Student: The target is YhcF, a GntR-family DNA-binding transcriptional regulator from Cellulomonas sp. SLBN-39.

Target sequence: MPVYEQIRGQVAGLVQIGVLRGGERLPSVRALASDLGVAVNTVARAYQELQAGGYVVTSRRGGTQVVGSPPTHDLGPVREAAAVLARRARDLGVDADSVHAFVAEAIRLEEAADGS

Starting antibody Fv, with heavy (HC) and light (LC) chains each numbered sequentially: VH: QVQLQESGPGLVKPSETLSLTCTVSGGSITNEDDSWGWIRQPPGKGLEWIGSIYYDGDAYYNPSLKSRVTISVDTSKNQFSLKMNSMTAADTAVYYCARRTLLRLGISLGVTTPAFDYWGQGTLVTVSS VL: QSALTQPPSVSGAPGQRVAISCTGSSAGVELSFSVHWYQQLPRTAPKLLIYGSSNRPSGVPDRFSGSQSGTSASLVITGLQPEDEADYFCQSEIDFDGNQVFGTGTKVTVL

Predicted complex (target, then binder):
Amino acid sequence: MPVYEQIRGQVAGLVQIGVLRGGERLPSVRALASDLGVAVNTVARAYQELQAGGYVVTSRRGGTQVVGSPPTHDLGPVREAAAVLARRARDLGVDADSVHAFVAEAIRLEEAADGS
Amino acid sequence: QVQLQESGPGLVKPSETLSLTCTVSGGSITNEDDSWGWIRQPPGKGLEWIGSIYYDGDAYYNPSLKSRVTISVDTSKNQFSLKMNSMTAADTAVYYCARRTLLRLGISLGVTTPAFDYWGQGTLVTVSS
Amino acid sequence: QSALTQPPSVSGAPGQRVAISCTGSSAGVELSFSVHWYQQLPRTAPKLLIYGSSNRPSGVPDRFSGSQSGTSASLVITGLQPEDEADYFCQSEIDFDGNQVFGTGTKVTVL
Repeated sequence: MPVYEQIRGQVAGLVQIGVLRGGERLPSVRALASDLGVAVNTVARAYQELQAGGYVVTSRRGGTQVVGSPPTHDLGPVREAAAVLARRARDLGVDADSVHAFVAEAIRLEEAADGS
Repeated sequence: QVQLQESGPGLVKPSETLSLTCTVSGGSITNEDDSWGWIRQPPGKGLEWIGSIYYDGDAYYNPSLKSRVTISVDTSKNQFSLKMNSMTAADTAVYYCARRTLLRLGISLGVTTPAFDYWGQGTLVTVSS
Repeated sequence: QSALTQPPSVSGAPGQRVAISCTGSSAGVELSFSVHWYQQLPRTAPKLLIYGSSNRPSGVPDRFSGSQSGTSASLVITGLQPEDEADYFCQSEIDFDGNQVFGTGTKVTVL
């Protein structure tokens, strides 16, 4: 997977789950490229694709900002299921690494079922 | 540490123009990422944003007040100012100046959000004949 | 007149938990932008308490926490102390034109 697509996908994911909210400003292309140790044009392409996808807008004053109403799938049911999982894991003393492993395996099983 | 101080008359006659100045010390007004705001609070009531300005003179205003408000900046004095025309008793309030600056969020990407982090003490403006 | 809606008052005894909601206006404004919270002690200027929905500036105790989900934001005070008696305001933007909107304010009373 190209590096610009990894950056684009991770930022879009954070917007979709509400970790990044409207009006929040991404770092400048140069600052993020420096922090990640990647070429400036790699980050610039990721930002262009985020804007084309409707996740961010760029303006003279605001830099690159997360939009208030980003493209979403209806994630409410998924968020609710995750909250239930987290509560049950806490009640049973299941640690976070085990929870992540359970989710990863469940996703693999769902992908296998779709391919059959 | 950045400090803001409002100055101006505490009494304004009806129909006259309010003129207030905010003096910034302990920091420069010329930071391109900051904007400088005026917020008011009628006695016993909530906060109302009046407008804000960048150091280069680019200003933006509360649409409900825009027709009678002008905000200006004087970078040589490290100051910004408010003029509000046609004052009425409903404009009696404490007037605050404040800095709106980019604050870093606790996530690893260096994402920021703007918020009003420093406020002046406020100055009471009474509109009365 | 756009304003974010807050309850006019909440109260609690020392040590208890209180929560303050902040919701979009009835004029159809969604609360989609980051919410900030300000504490105003009597006869003082507002002080930034929470920014970016849940972040505390240096010097704000961890008994203050914020969250934001869907069309609302919440400020929670746990371990309520007498010095927390103040007015609390949420604030956000409505659009990318930079229009700032404050909440109607909530008076917290410590019993």

Tutor: All structures and effects of sequence changes here are computed predictions, not measurements.

Student: The first mutant changes HC aspartate 33 to tryptophan and LC serine 34 to histidine. Asp33 forms a salt bridge with target Arg25, and Ser34 hydrogen-bonds to target Gly22 and Glu24. Does it retain, exceed or fall short of the starting design's binding?

Tutor: It is predicted to fall far short, so the start remains the parent sequence. No reliable complex emerges to show which change is responsible.

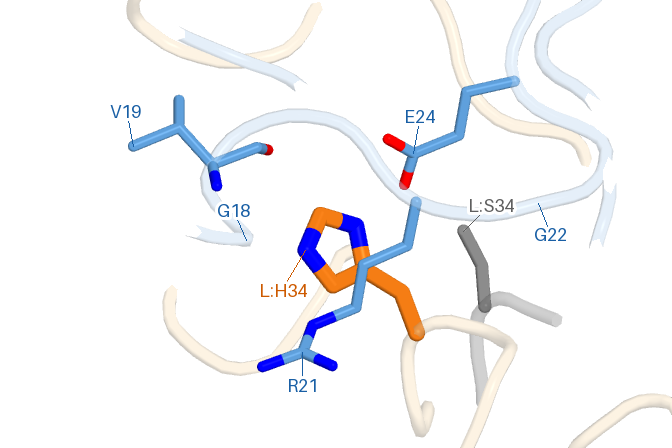
LC serine 34 to histidine near target Gly22 and Glu24, with the old side chain gray, the new one orange and the target blue. Each close-up shows one of several predicted models, with close polar atoms joined by dashes; some don't hold up in repeat predictions, and the text doesn't count them.

Student: LC Phe96 rests against target Val57 and Gln65 through Val67. Does changing phenylalanine 96 to aspartate improve binding?

Tutor: Yes, predicted binding goes up, and this becomes the parent sequence. Asp96 hydrogen-bonds to the target's Gly68 backbone, which suggests this patch suits a small polar group. Elsewhere, HC Tyr60 engages target Arg60, while HC Asp33 loses its salt bridge.

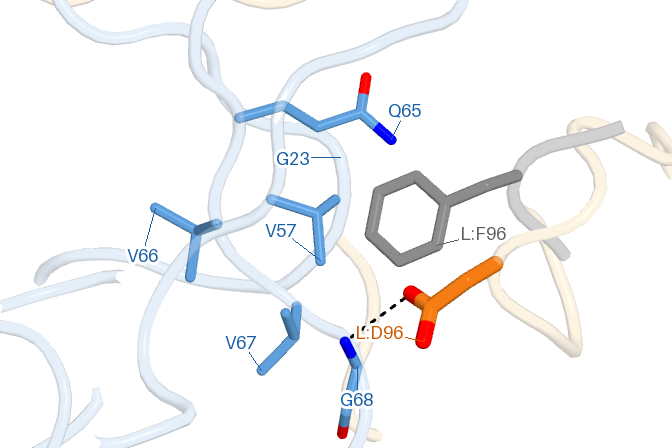
LC phenylalanine 96 to aspartate, with target Val57, Val67 and Gly68.

Student: Next come HC serine 108 to proline, HC threonine 113 to valine and LC serine 32 to threonine. Ser108 has no lasting contact, Thr113 grazes target Glu24, and Ser32 hydrogen-bonds to target Gly22 and Gly68. Do we lose affinity?

Tutor: No, we are predicted to gain it, and all three carry forward. Thr32 keeps both bonds and Val113 settles against Glu24. Pro108 stays off the target but might stiffen its loop. No single change can take the credit.

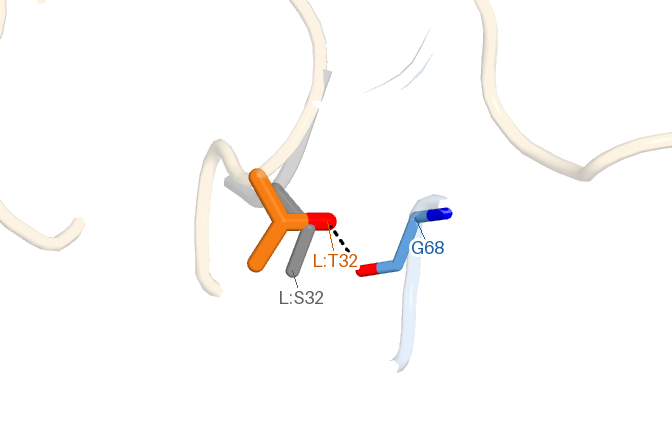
LC serine 32 to threonine beside target Gly68.

Student: HC Ala59 just brushes target Arg60. Would HC alanine 59 to leucine, plus LC serine 34 to asparagine at target Gly22 and Glu24, make binding worse or better?

Tutor: Much worse, by prediction, so neither stays. Leu59 finds no partner. Asn34 still bonds to Glu24 but loses the backbone bond to Gly22, perhaps because a larger side chain shifts the loop.

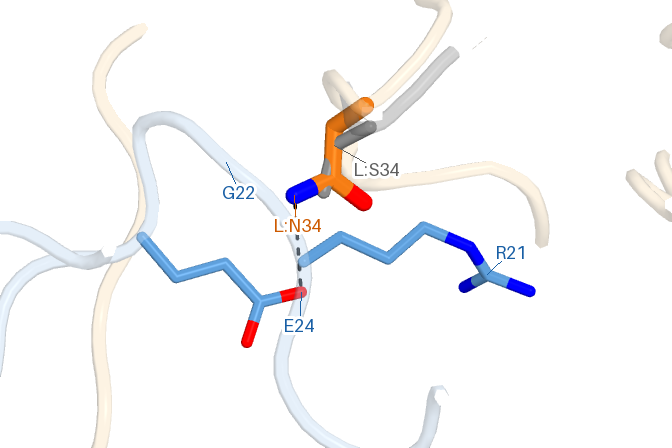
LC serine 34 to asparagine among target Arg21, Gly22 and Glu24.

Student: Take HC glutamate 32 to arginine and HC tyrosine 55 to phenylalanine, where both old residues skim target Arg61. Does this mutant match, exceed or trail the parent sequence?

Tutor: It roughly matches it in predicted binding and is not adopted. Arg32 bonds to the Arg61 backbone, but Phe55 makes no stable contact and HC Tyr60 leaves target Arg60, so the effects may cancel.

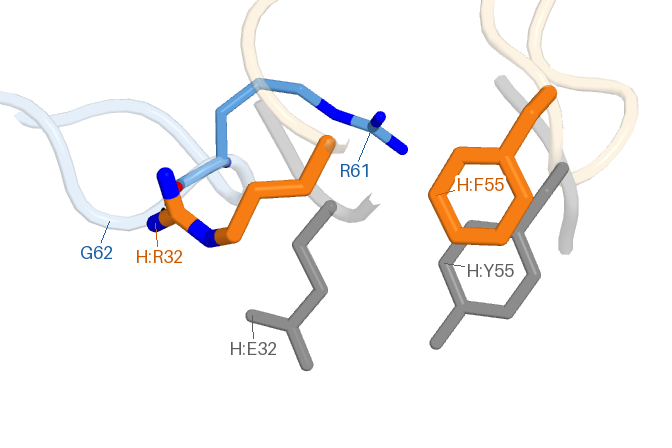
HC glutamate 32 to arginine and tyrosine 55 to phenylalanine, near target Arg61.

Student: LC Leu31 has no regular partner, and LC Ser53 hydrogen-bonds to target Arg21. Do leucine 31 to tyrosine and serine 53 to lysine help?

Tutor: Yes, modelled binding rises, and both join the parent sequence. Lys53 lies along Arg21, bonds to the target's Val19 backbone and forms a salt bridge with target Glu24, though some neighboring LC contacts go. Its reach and charge plausibly help. Tyr31 stays unengaged but could contribute indirectly.

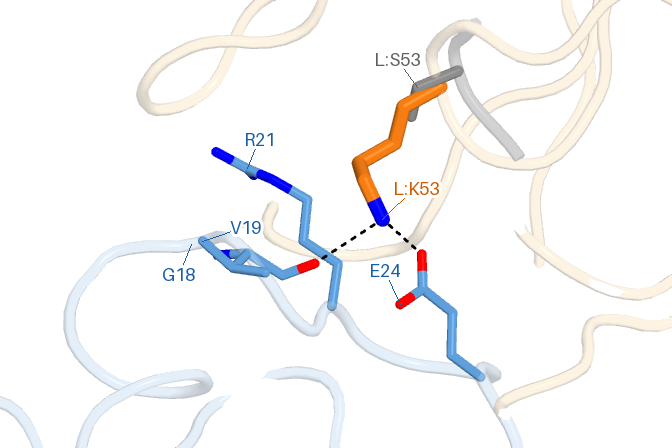
LC serine 53 to lysine, with target Val19, Arg21 and Glu24.

Student: Now HC arginine 100 to tyrosine, HC proline 114 to glutamate and LC glutamate 93 to glutamine. Arg100 sits near the like-charged target Arg25, Pro114 presses against that arginine, and Glu93 grazes target Gly23 and Gln65. Do we lose affinity?

Tutor: No, predicted affinity is about the same, and the parent sequence stands. Neither new HC residue holds a contact, and Gln93 remains marginal. Relief of repulsion may offset the lost packing.

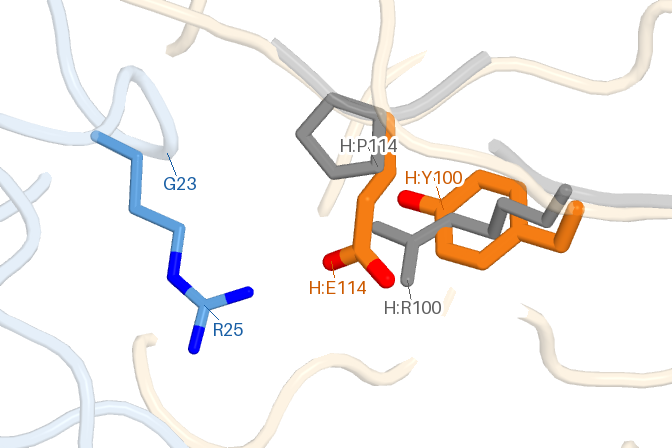
HC proline 114 to glutamate and arginine 100 to tyrosine, near target Arg25.

Student: LC Asp96 now touches target Val57, Gln65, Val67 and Gly68. Suppose we change aspartate 96 to serine, HC arginine 100 to glutamine near target Arg25, and LC serine 34 to phenylalanine at target Gly22 and Glu24. Worse or better?

Tutor: Far worse in the prediction, so all are dropped. Phe34 meets target Gly23 but loses both hydrogen bonds, Ser96 pairs with the target's Arg60 backbone instead, and Gln100 is unengaged. The lost LC contacts are a likely cause.

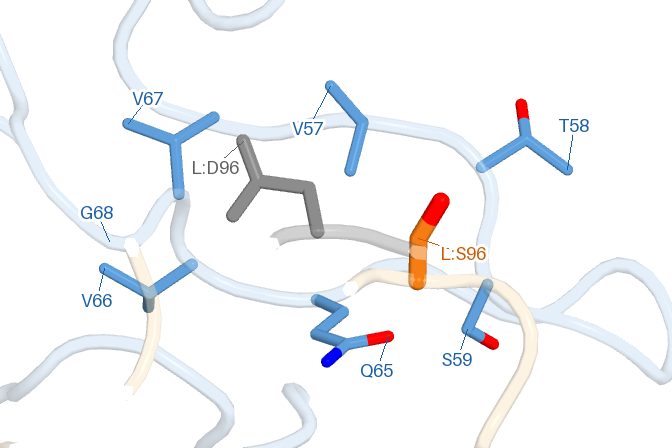
LC aspartate 96 to serine, with target Val57, Gln65 and Gly68.

Student: HC Tyr54 and Tyr60 lie against target Arg61 and Arg60, respectively. With tyrosine 54 to arginine and tyrosine 60 to histidine, does binding hold, rise or fall?

Tutor: It is expected to fall sharply, and neither is kept. Arg54 puts positive charge beside Arg61, probably repelling it. His60 loses contact, and HC Asp58 loses its salt bridge to Arg61.

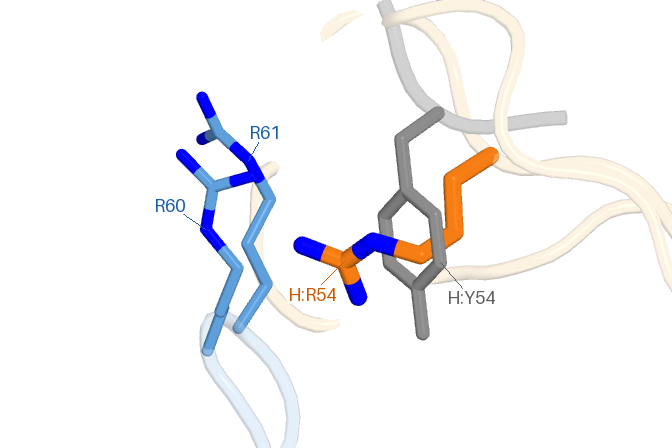
HC tyrosine 54 to arginine beside target Arg60 and Arg61.

Student: Do HC threonine 112 to glutamine, LC threonine 32 to alanine and LC phenylalanine 33 to tyrosine improve binding? Thr112 pairs backbones with target Arg25, and both LC residues contact target Gly22 and Gly68.

Tutor: No, predicted binding is far weaker, so the mutant is discarded. Gln112 and Tyr33 preserve their contacts, while Ala32 loses both hydrogen bonds, which may explain part of the drop.

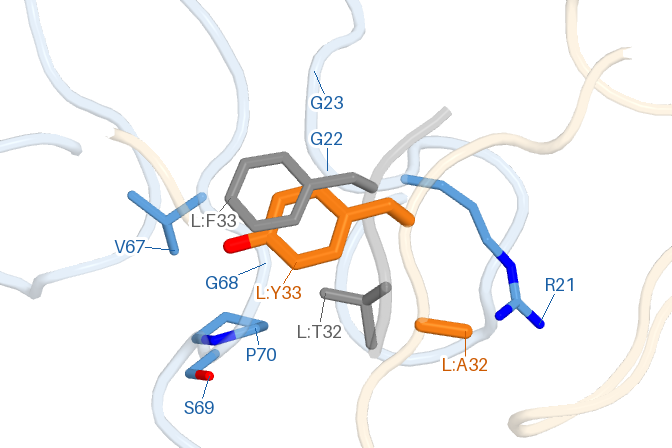
LC threonine 32 to alanine and phenylalanine 33 to tyrosine, near target Gly22 and Gly68.

Student: HC Leu102 touches target Arg25, and HC Val111 touches target Leu20. If we change leucine 102 to tryptophan, valine 111 to isoleucine and, at those two target glycines, LC phenylalanine 33 to tyrosine, do we lose affinity?

Tutor: Yes, computed affinity falls steeply, and none stays. Trp102 adds target Gln65, Ile111 adds target Glu24 through Leu26, and Tyr33 keeps its partners. However, HC residues 58 to 60 release target Arg60, so the extra bulk may displace the antibody.

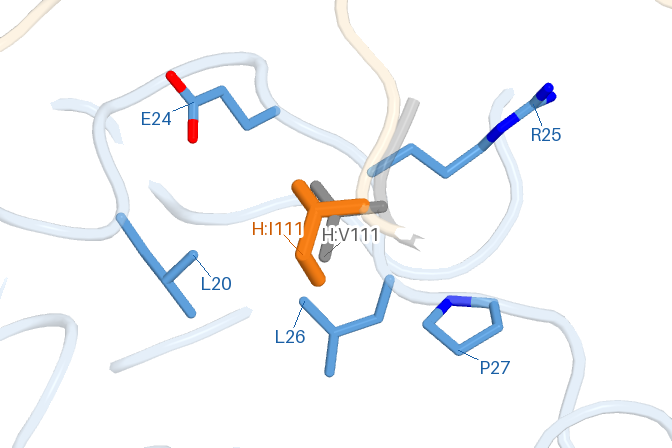
HC valine 111 to isoleucine among target Leu20, Glu24 and Leu26.

Student: HC Tyr55 skims target Arg61, and LC Glu93 skims target Gly23 and Gln65. Would tyrosine 55 to arginine and glutamate 93 to lysine be worse or better?

Tutor: Much worse, as modelled, leaving the parent sequence unchanged. Lys93 bonds to Gln65, but Arg55 finds no partner, and HC Ala59 and Tyr60 lose target Arg60. Added positive charge may suit this arginine-rich surface poorly.

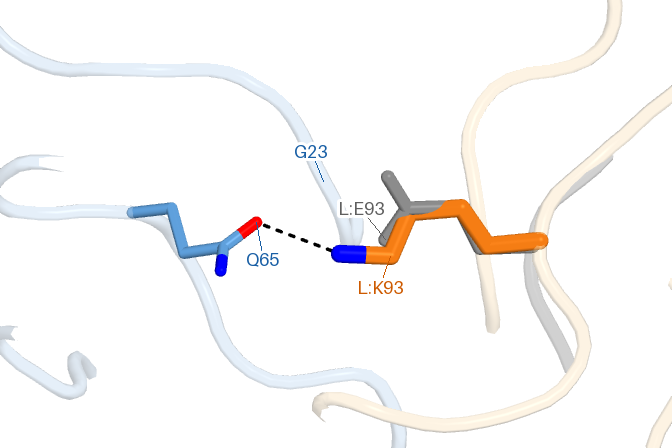
LC glutamate 93 to lysine, with target Gly23 and Gln65.

Student: Consider HC leucine 105 to methionine, HC leucine 109 to tyrosine and LC serine 34 to aspartate. Leu105 and Ser34 both contact target Glu24, while Leu109 brushes target Leu14, Pro27 and Leu32. Is binding retained, improved or reduced?

Tutor: Predicted binding is greatly reduced, and the mutant is set aside. Asp34 might repel Glu24, but there is no dependable structure to check.

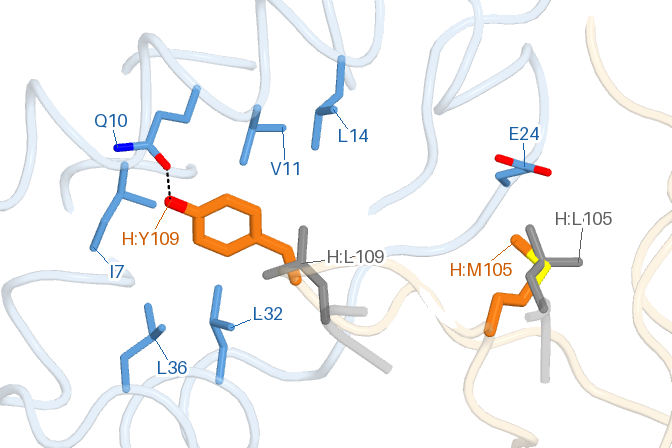
HC leucine 109 to tyrosine and leucine 105 to methionine, with target Leu14, Glu24 and Leu32.

Student: Do HC tyrosine 54 to arginine, HC proline 114 to asparagine and LC phenylalanine 33 to proline help? The old residues rest on the target's Arg61, its Arg25, and its Gly22 and Gly68, respectively.

Tutor: No, binding is predicted to be far worse, so none carries forward. The antibody's placement becomes uncertain, possibly because three packing sites are disturbed at once.

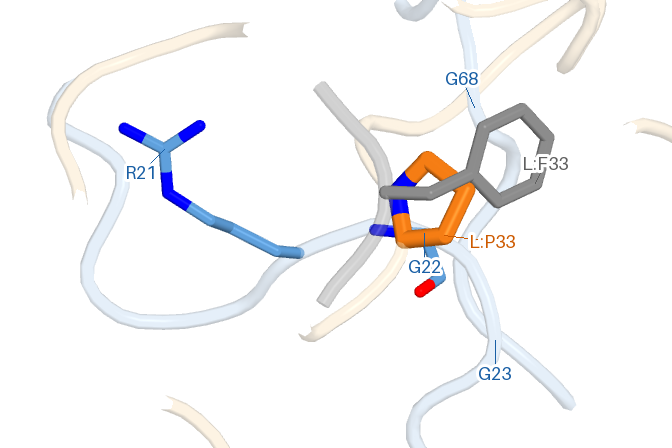
LC phenylalanine 33 to proline, overlaid on the parent's pose near target Gly22 and Gly68.

Student: HC Ala59 now has a backbone hydrogen bond with target Arg60, and HC Leu105 leans on target Glu24. Do alanine 59 to glutamine and leucine 105 to arginine cost affinity?

Tutor: Yes, predicted affinity drops heavily, so both are rejected. Gln59 loses contact. Arg105 bonds to the target's Val19 backbone and gains a salt bridge to Glu24, but LC Lys53 loses its own, suggesting competition for one carboxylate.

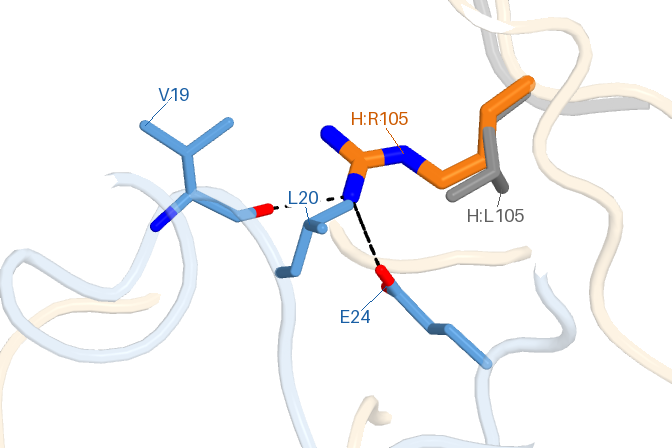
HC leucine 105 to arginine beside target Val19, Leu20 and Glu24.

Student: Would HC threonine 112 to isoleucine alone, at the backbone pairing with target Arg25, be worse or better?

Tutor: Worse in predicted binding, so threonine stays. The backbone bond survives, and the contacts don't explain the loss.

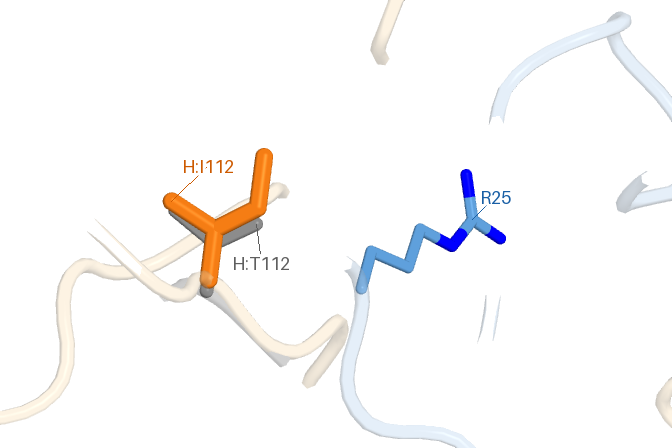
HC threonine 112 to isoleucine beside target Arg25.

Student: Take HC proline 114 to tryptophan, LC threonine 32 to serine and LC serine 34 to tryptophan. Pro114 touches target Arg25, and both LC residues pair backbones with target Gly22. Does this match, exceed or fall short of the parent sequence?

Tutor: Its predicted binding falls far short, and it is dropped. Two tryptophans may crowd the interface, though no credible complex is available to confirm that.

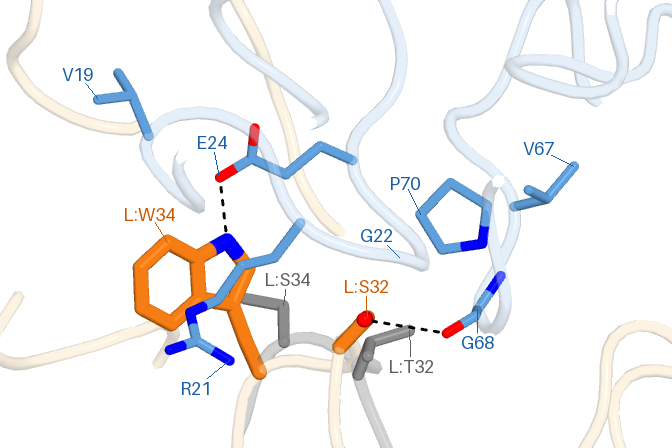
LC threonine 32 to serine and serine 34 to tryptophan, near target Gly22, Glu24 and Gly68.

Student: Which design comes out best?

Tutor: The one with HC Pro108 and Val113 and LC Tyr31, Thr32, Lys53 and Asp96, predicted to bind far better than the start: VH: QVQLQESGPGLVKPSETLSLTCTVSGGSITNEDDSWGWIRQPPGKGLEWIGSIYYDGDAYYNPSLKSRVTISVDTSKNQFSLKMNSMTAADTAVYYCARRTLLRLGIPLGVTVPAFDYWGQGTLVTVSS VL: QSALTQPPSVSGAPGQRVAISCTGSSAGVEYTFSVHWYQQLPRTAPKLLIYGKSNRPSGVPDRFSGSQSGTSASLVITGLQPEDEADYFCQSEIDDDGNQVFGTGTKVTVL

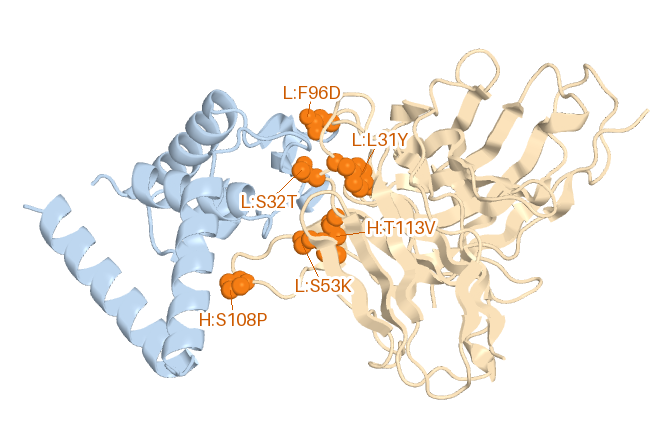
The final complex, with the target pale blue, the antibody pale orange and changed side chains as orange spheres.

Student: What does this target want from a binder?

Tutor: The predictions favor backbone pairing, with LC Thr32 and Ser34 on target Gly22 and HC Thr112 on target Arg25. Nonpolar side chains pack around these bonds: LC Phe33 and HC Leu102, Leu105, Val111 and Val113. They also favor a long positive side chain at LC 53 for target Glu24, and aspartate over phenylalanine at LC 96. Target Arg60 and Arg61 are met by acids at HC 56 and 58 and tyrosines at HC 54 and 60.

They disfavor isoleucine at HC 112. Every mutant that enlarges LC Ser34 or HC Ala59, replaces LC Phe33 or puts arginine at HC 54 also fares far worse, although each includes other changes. Overall, the predictions favor preserving the backbone bonds and charge pairs over adding bulk for extra contacts.